Biochemist: The target is an ArsR family transcriptional regulator, and the starting design is an 85-residue minibinder.

Target sequence: MAKQKFNVERFFQALGDNTRLRLLNLMADQEICVCYFVEILGGPQPKVSRHLAYLRSAGIVAARREGKWMHYRIVVPPHIGAAQILKQTLGWLKEDKAMQSDRARLSKACCFPSKYALLDGAPLPTMIQETSCEAC

Starting design: QQQEQQQILAELDEEDQDLVEYLFPAIETLENRLDQFSLERLEEWLREAEEMDEEDDPDVEPFRPYVRYLIRILRRLIRRIRRQQ

Modelled complex:
Amino acid sequence: MAKQKFNVERFFQALGDNTRLRLLNLMADQEICVCYFVEILGGPQPKVSRHLAYLRSAGIVAARREGKWMHYRIVVPPHIGAAQILKQTLGWLKEDKAMQSDRARLSKACCFPSKYALLDGAPLPTMIQETSCEAC
Amino acid sequence: QQQEQQQILAELDEEDQDLVEYLFPAIETLENRLDQFSLERLEEWLREAEEMDEEDDPDVEPFRPYVRYLIRILRRLIRRIRRQQ
Repeated sequence: MAKQKFNVERFFQALGDNTRLRLLNLMADQEICVCYFVEILGGPQPKVSRHLAYLRSAGIVAARREGKWMHYRIVVPPHIGAAQILKQTLGWLKEDKAMQSDRARLSKACCFPSKYALLDGAPLPTMIQETSCEAC
Repeated sequence: QQQEQQQILAELDEEDQDLVEYLFPAIETLENRLDQFSLERLEEWLREAEEMDEEDDPDVEPFRPYVRYLIRILRRLIRRIRRQQ
């Protein structure tokens, strides 16, 4: 059996959706609990789940279970060209106004969890600088 | 229901099970804190779930039992809010 090689077509398809780009932007510098994706991007419907599964099958995110919480992070693709394209894509998304709005909502949700019923008890994102709720 | 949630999970692979297992507590929070969610928001979520249920997409198929469960919950919650108005 030949080893599974990196699927370049699937990688580009994964980047070709606005919701998946929003998820990647939120994960750009951090591992984040799925609860924040659910709150920021559309409630408890499975669209977020489907998009995360797609990103995982494309080899660009990984999941980690912590008790009842599921965390997601970007993993560097093993294909050097894909890794470079992903890095540049994340840099582009940082400058996009709509994507900046998503990150601002993340920061606000961290500071005011009582306003966000779906975030009650949720763990803070990790690998963000020392404070993820500085704007409080 | 616990039994229905277990049936939903049985059709998913392990990683998808873990993700959907998070979504069940989120639904419980929605039910228990319904006053913190607007009718307009719930109706939007219902519309999106109904659209997803009608998609002819193999990536959606394993989640279809969950989507139908969510639709039932949202319809019930919307009726409850409308009855209180």

How does the binder sit?

Structural biologist: All structures and binding effects here are predicted, and none is measured. Binder helix 2 runs from the target's Arg56 and Arg65, past Val34, to Ala117 and Leu118. Helices 3 and 4 cover the target's Pro44 to Pro46, and the acidic loop between them pairs with its Arg50.

Biochemist: What does the replacement D18N do?

Structural biologist: It is predicted to be tolerated, with no real change. Asp18 forms a salt bridge with the target's Arg65, while Asn18 hydrogen-bonds to it, and both touch its Met70. A neutral polar group seems sufficient. The parent sequence, meaning the best design so far, stays the same.

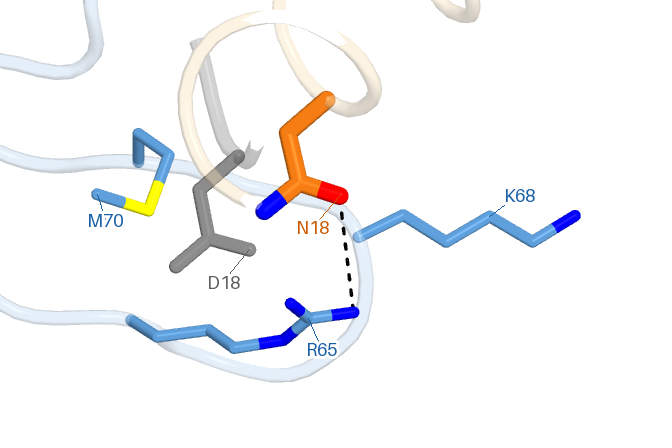
D18N beside the target's Arg65, Lys68 and Met70, with the old side chain gray, the new one orange and target residues blue. In every panel, a dashed line is a polar contact in that particular model; the text goes by what most predictions agree on, which may be fewer bonds.

Biochemist: And R33M?

Structural biologist: Predicted affinity falls. Arg33 in helix 2 rests on the target's Ala117 and pairs with its Asp120. Methionine lacks the charged, hydrogen-bonding tip, which may matter, but this design cannot be placed reliably on the target.

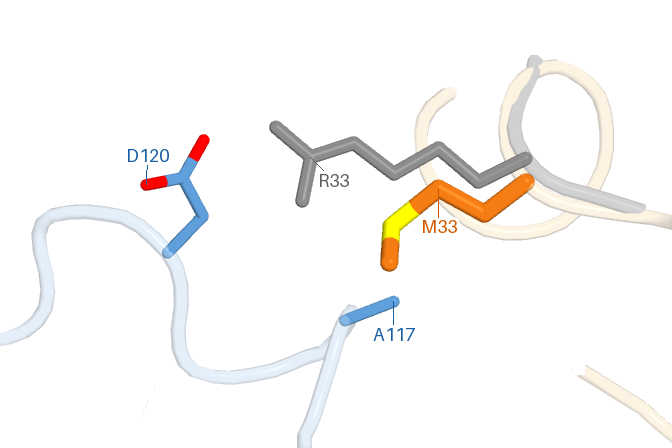
R33M laid onto the parent's pose, near the target's Ala117 and Asp120.

Biochemist: What about E44R, in helix 3?

Structural biologist: Predicted affinity rises, and this becomes the parent sequence. Neither side chain holds a steady target contact, so the cause is unclear. Elsewhere, binder Leu19 and Tyr22 gain hydrogen bonds to the target's Ser49 and leave its Val34 and Cys35, respectively, suggesting an indirect effect.

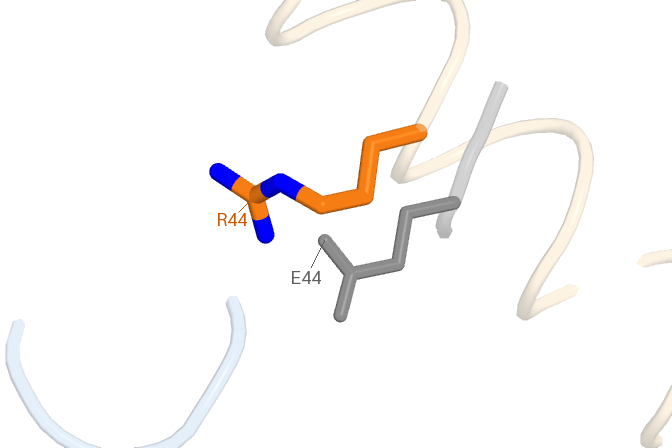
E44R, with no target residue close enough to draw.

Biochemist: How does L30F fare?

Structural biologist: It is predicted to be damaging. Leu30 in helix 2 only grazes the target's Pro44, whereas Phe30 presses against Pro44 and Leu118. The binder shifts, and its Leu19 loses the target's Ser49 and Ala53. The ring may fit only by displacing the helix.

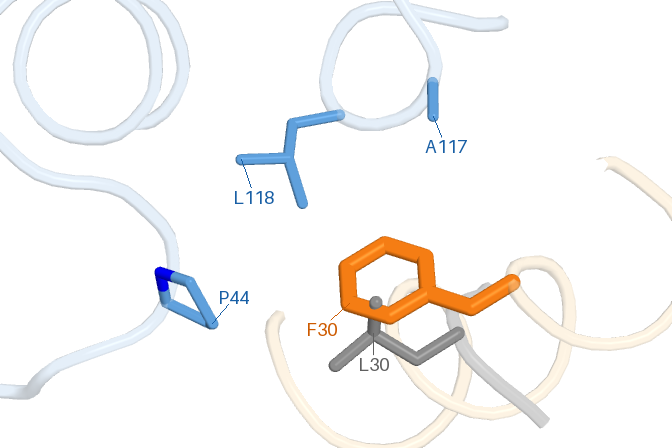
L30F with the target's Pro44, Ala117 and Leu118.

Biochemist: What happens with R33I?

Structural biologist: Predicted affinity falls sharply. Short, branched isoleucine cannot reproduce arginine's polar reach toward the target's Asp120. That explanation is an inference, since no dependable binding arrangement emerges.

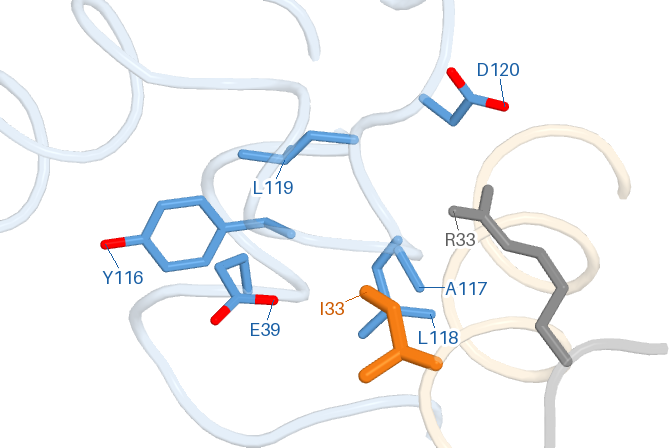
R33I laid onto the parent's pose, near the target's Glu39 and Tyr116 through Asp120.

Biochemist: And L70Y, in helix 4?

Structural biologist: Predicted affinity rises sharply, and the replacement is carried forward. Leu70 touches the target's Pro44 and Gln45, while Tyr70 lies against Pro44 and Pro46. Aromatic rings stack well on prolines, a plausible source of the gain. Binder Leu23 also picks up the target's Gln45 and Ser49, although binder Leu19 loses contacts.

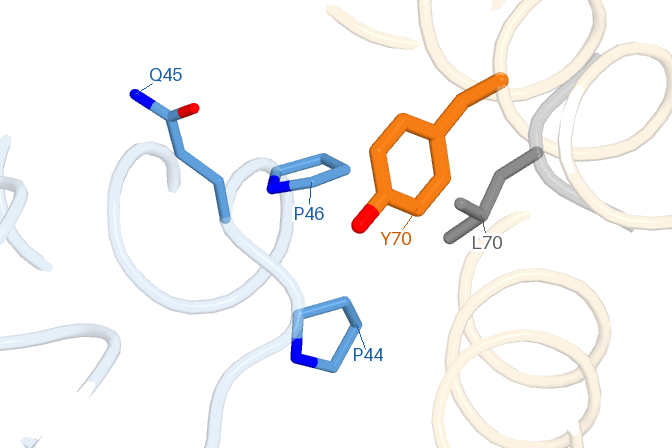
L70Y with the target's Pro44, Gln45 and Pro46.

Biochemist: What does F37Y do?

Structural biologist: It is predicted to be severely damaging. Phe37, in a binder loop, contacts the target's Ala117 and Leu118. Tyr37 keeps Ala117 and hydrogen-bonds to the target's Glu39, but gives up Leu118. The polar bond probably cannot repay the lost hydrophobic packing.

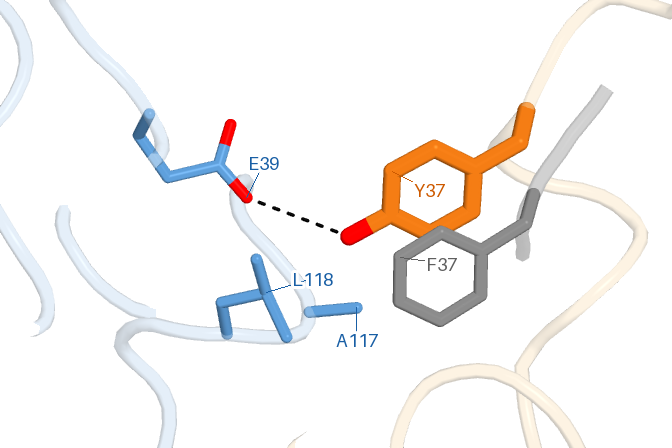
F37Y with the target's Glu39, Ala117 and Leu118.

Biochemist: How about L19V?

Structural biologist: Predicted affinity holds steady, and the parent sequence keeps leucine. Leu19 in helix 2 now only brushes the target's Ala53 and Arg56, while Val19 touches its Ser49. There seems to be little packing to lose.

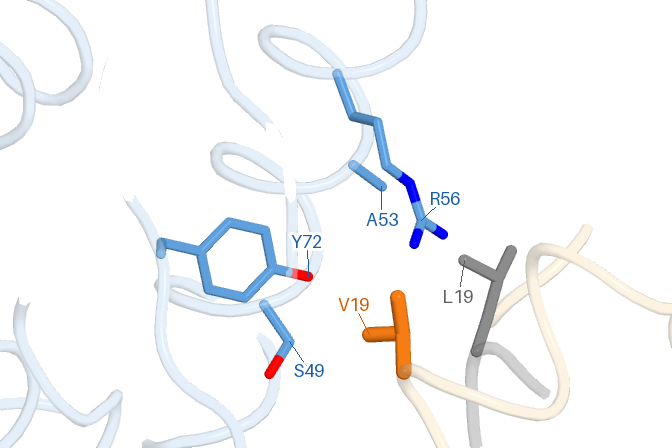
L19V among the target's Ser49, Ala53, Arg56 and Tyr72.

Biochemist: And F63Y, in helix 4?

Structural biologist: Here predicted affinity falls. Phe63 lies across the target's Ser49, Arg50 and Ala53. Tyr63 keeps the latter two but trades packing on Ser49 for a hydrogen bond to its backbone. In this parent sequence, accommodating the hydroxyl may cost more than the bond returns.

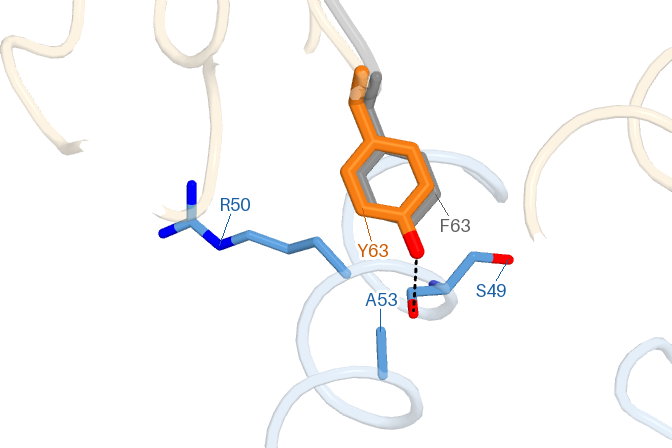
F63Y with the target's Ser49, Arg50 and Ala53.

Biochemist: What about F63K?

Structural biologist: That is predicted to be damaging too. Lys63 retains only the target's Arg50, losing Ser49 and Ala53. A flexible chain probably covers this helix less well than a ring, and it brings like charges together.

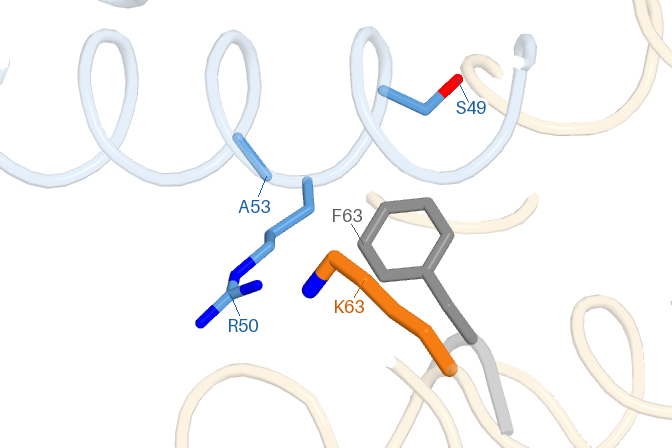
F63K with the target's Ser49, Arg50 and Ala53.

Biochemist: How does P25N fare?

Structural biologist: It is predicted to be advantageous and joins the parent sequence. Pro25 rests on the target's Lys68, which Asn25 hardly reaches. Removing proline may relax helix 2, where Glu15, Asp18 and Leu19 gain contacts with the target's Arg56, Met70 and Ser49, respectively. The gain comes despite binder Arg33 losing its salt bridge.

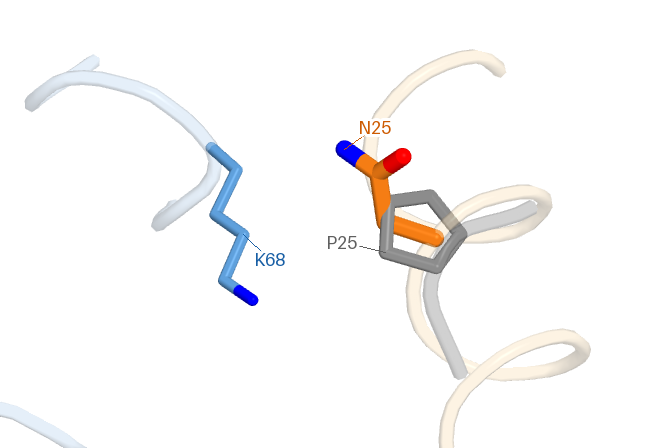
P25N beside the target's Lys68.

Biochemist: And L19P?

Structural biologist: Predicted affinity is essentially unchanged, so leucine stays. Leu19 touches the target's Ser49, and Pro19 its Met70 instead. Proline usually strains a helix, but new contacts, including a hydrogen bond from binder Tyr70 to target Gln45, may compensate.

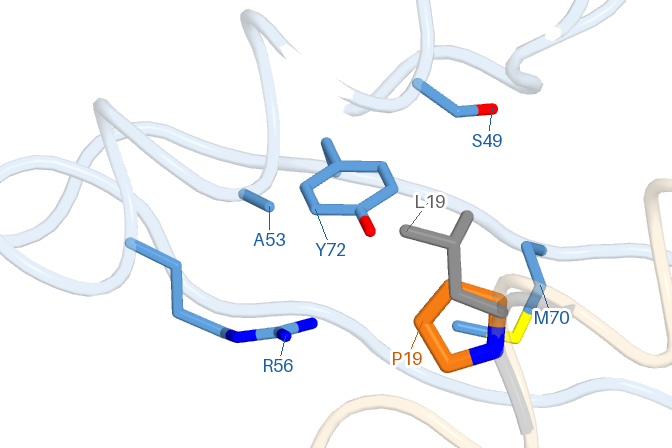
L19P among the target's Ser49, Ala53, Arg56, Met70 and Tyr72.

Biochemist: What does F63Y do in this parent sequence?

Structural biologist: Now it is predicted to be tolerated, with no gain to carry forward. Either ring contacts only the target's Ala53. With position 63 no longer against the target's Ser49, the hydroxyl may have more room.

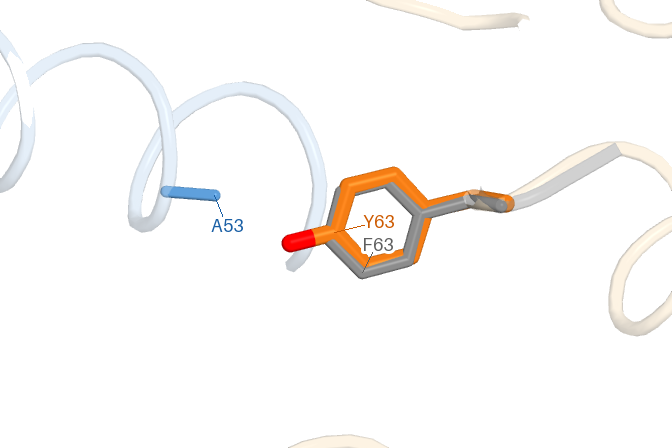
F63Y beside the target's Ala53.

Biochemist: What about E21Q, in helix 2?

Structural biologist: Predicted affinity falls. Glu21 forms a salt bridge with the target's Arg65, whereas Gln21 finds no lasting partner. The likely cost is losing that pairing with nothing gained in exchange.

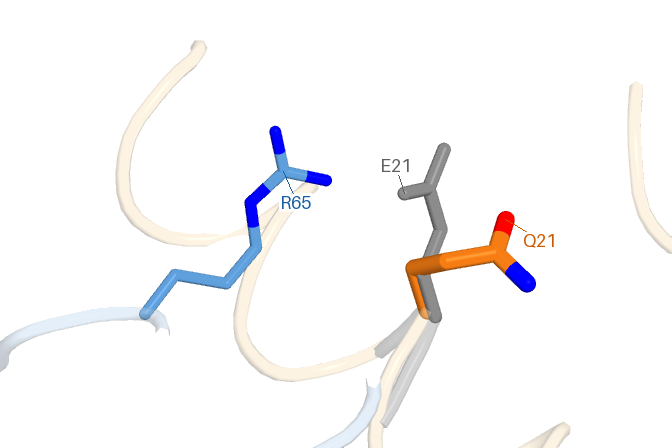
E21Q beside the target's Arg65.

Biochemist: And L19Y?

Structural biologist: This replacement is predicted to be damaging. Tyr19 keeps leucine's contact with the target's Ser49, adds a hydrogen bond to it and reaches its Tyr72. Binder Asp18, however, leaves the target's Met70. The ring may be too bulky, though the contacts do not settle it.

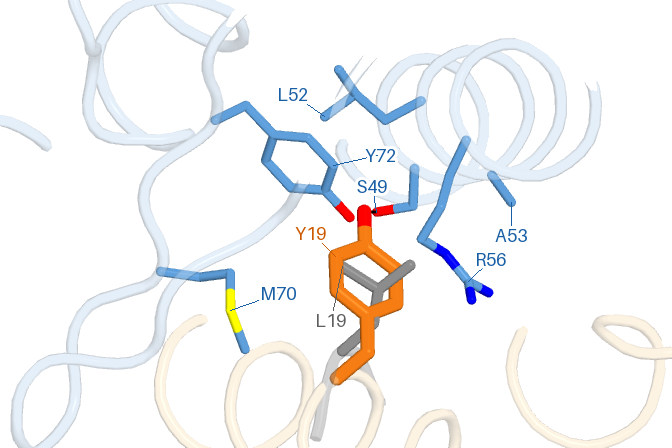
L19Y among the target's Ser49, Leu52, Ala53, Arg56, Met70 and Tyr72.

Biochemist: What happens with E21P?

Structural biologist: Predicted affinity rises, giving a new parent sequence. Pro21 only skims the target's Arg65, Gly67 and Lys68, so the salt bridge again disappears. This time, though, binder Asp18 switches from the target's Arg65 to Arg56, Leu19 moves onto target Met70, and Tyr22 hydrogen-bonds to target Gln45. Proline may reseat helix 2 in a way that outweighs the loss.

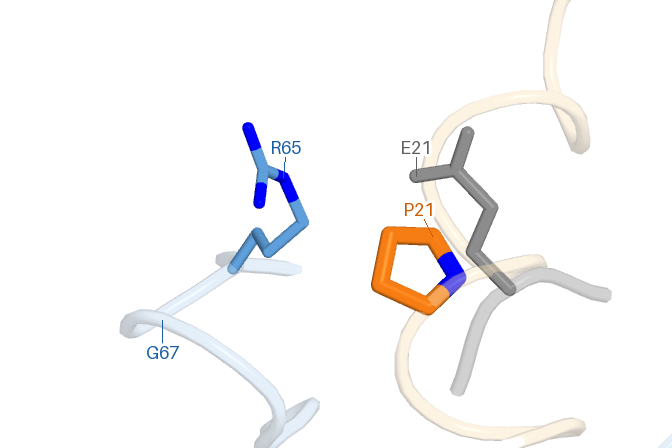
E21P with the target's Arg65 and Gly67.

Biochemist: How about E48W, in helix 3?

Structural biologist: Predicted affinity stays level, and glutamate is retained. Glu48 already touches the target's Pro44, and Trp48 adds its Gly43. The extra surface against this loop apparently contributes little.

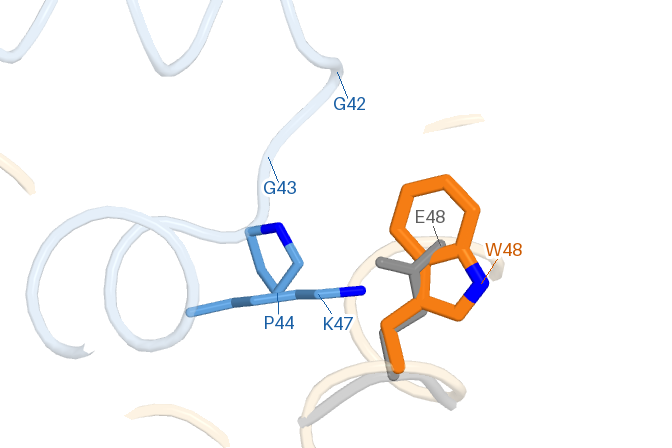
E48W with the target's Gly42, Gly43, Pro44 and Lys47.

Biochemist: And F63N?

Structural biologist: Predicted affinity falls steeply. In this parent sequence Phe63 again spans the target's Ser49, Arg50 and Ala53, while Asn63 makes no stable contact. Binder Glu15, Asp16 and Asp18 also lose the target's Arg56, suggesting that the ring helps hold helix 2 in place as well.

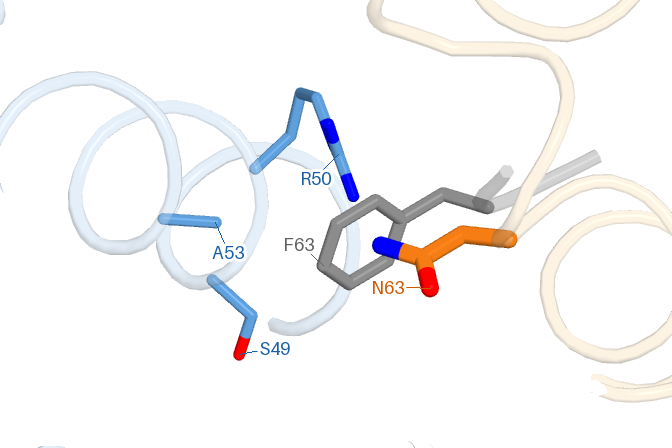
F63N with the target's Ser49, Arg50 and Ala53.

Biochemist: Which design is best overall?

Structural biologist: The one carrying E21P+P25N+E44R+L70Y. Its predicted affinity is far above the starting design's, and its interface is modelled with confidence.

Its sequence: QQQEQQQILAELDEEDQDLVPYLFNAIETLENRLDQFSLERLERWLREAEEMDEEDDPDVEPFRPYVRYYIRILRRLIRRIRRQQ

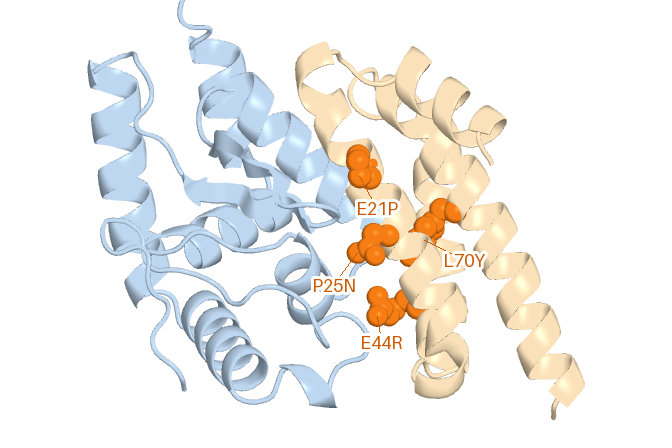
The final complex, with the target pale blue, the binder pale orange and side chains that differ from the start as orange spheres.

Biochemist: So what does this target want from a binder?

Structural biologist: The predictions favor aromatic rings on its nonpolar patches: Tyr70 on the target's Pro44 and Pro46, Phe63 on its helix at Ser49 to Ala53, and Phe37 on its Ala117 and Leu118. They favor Arg33, which ends up hydrogen-bonded to the target backbone at Ala117 and Asp120, and Arg44, which ends up bonded to the backbone of target Gly42. Binder Pro21 and Asn25 are preferred, perhaps for how they shape helix 2.

Binder Tyr22 and Trp45 also pack broadly, and acidic residues face the target's Arg10, Arg50 and Arg56, although no replacement isolates those final contacts. Binder positions 18, 19 and 48 allow some variation.

The predictions argue against hydrophobic replacements at 33, tyrosine at 19 or 37, phenylalanine at 30, glutamine at 21, and lysine or asparagine at 63, where even tyrosine is at best neutral. An added contact or hydrogen bond is not enough to raise predicted affinity, so each has to be weighed against the packing it displaces.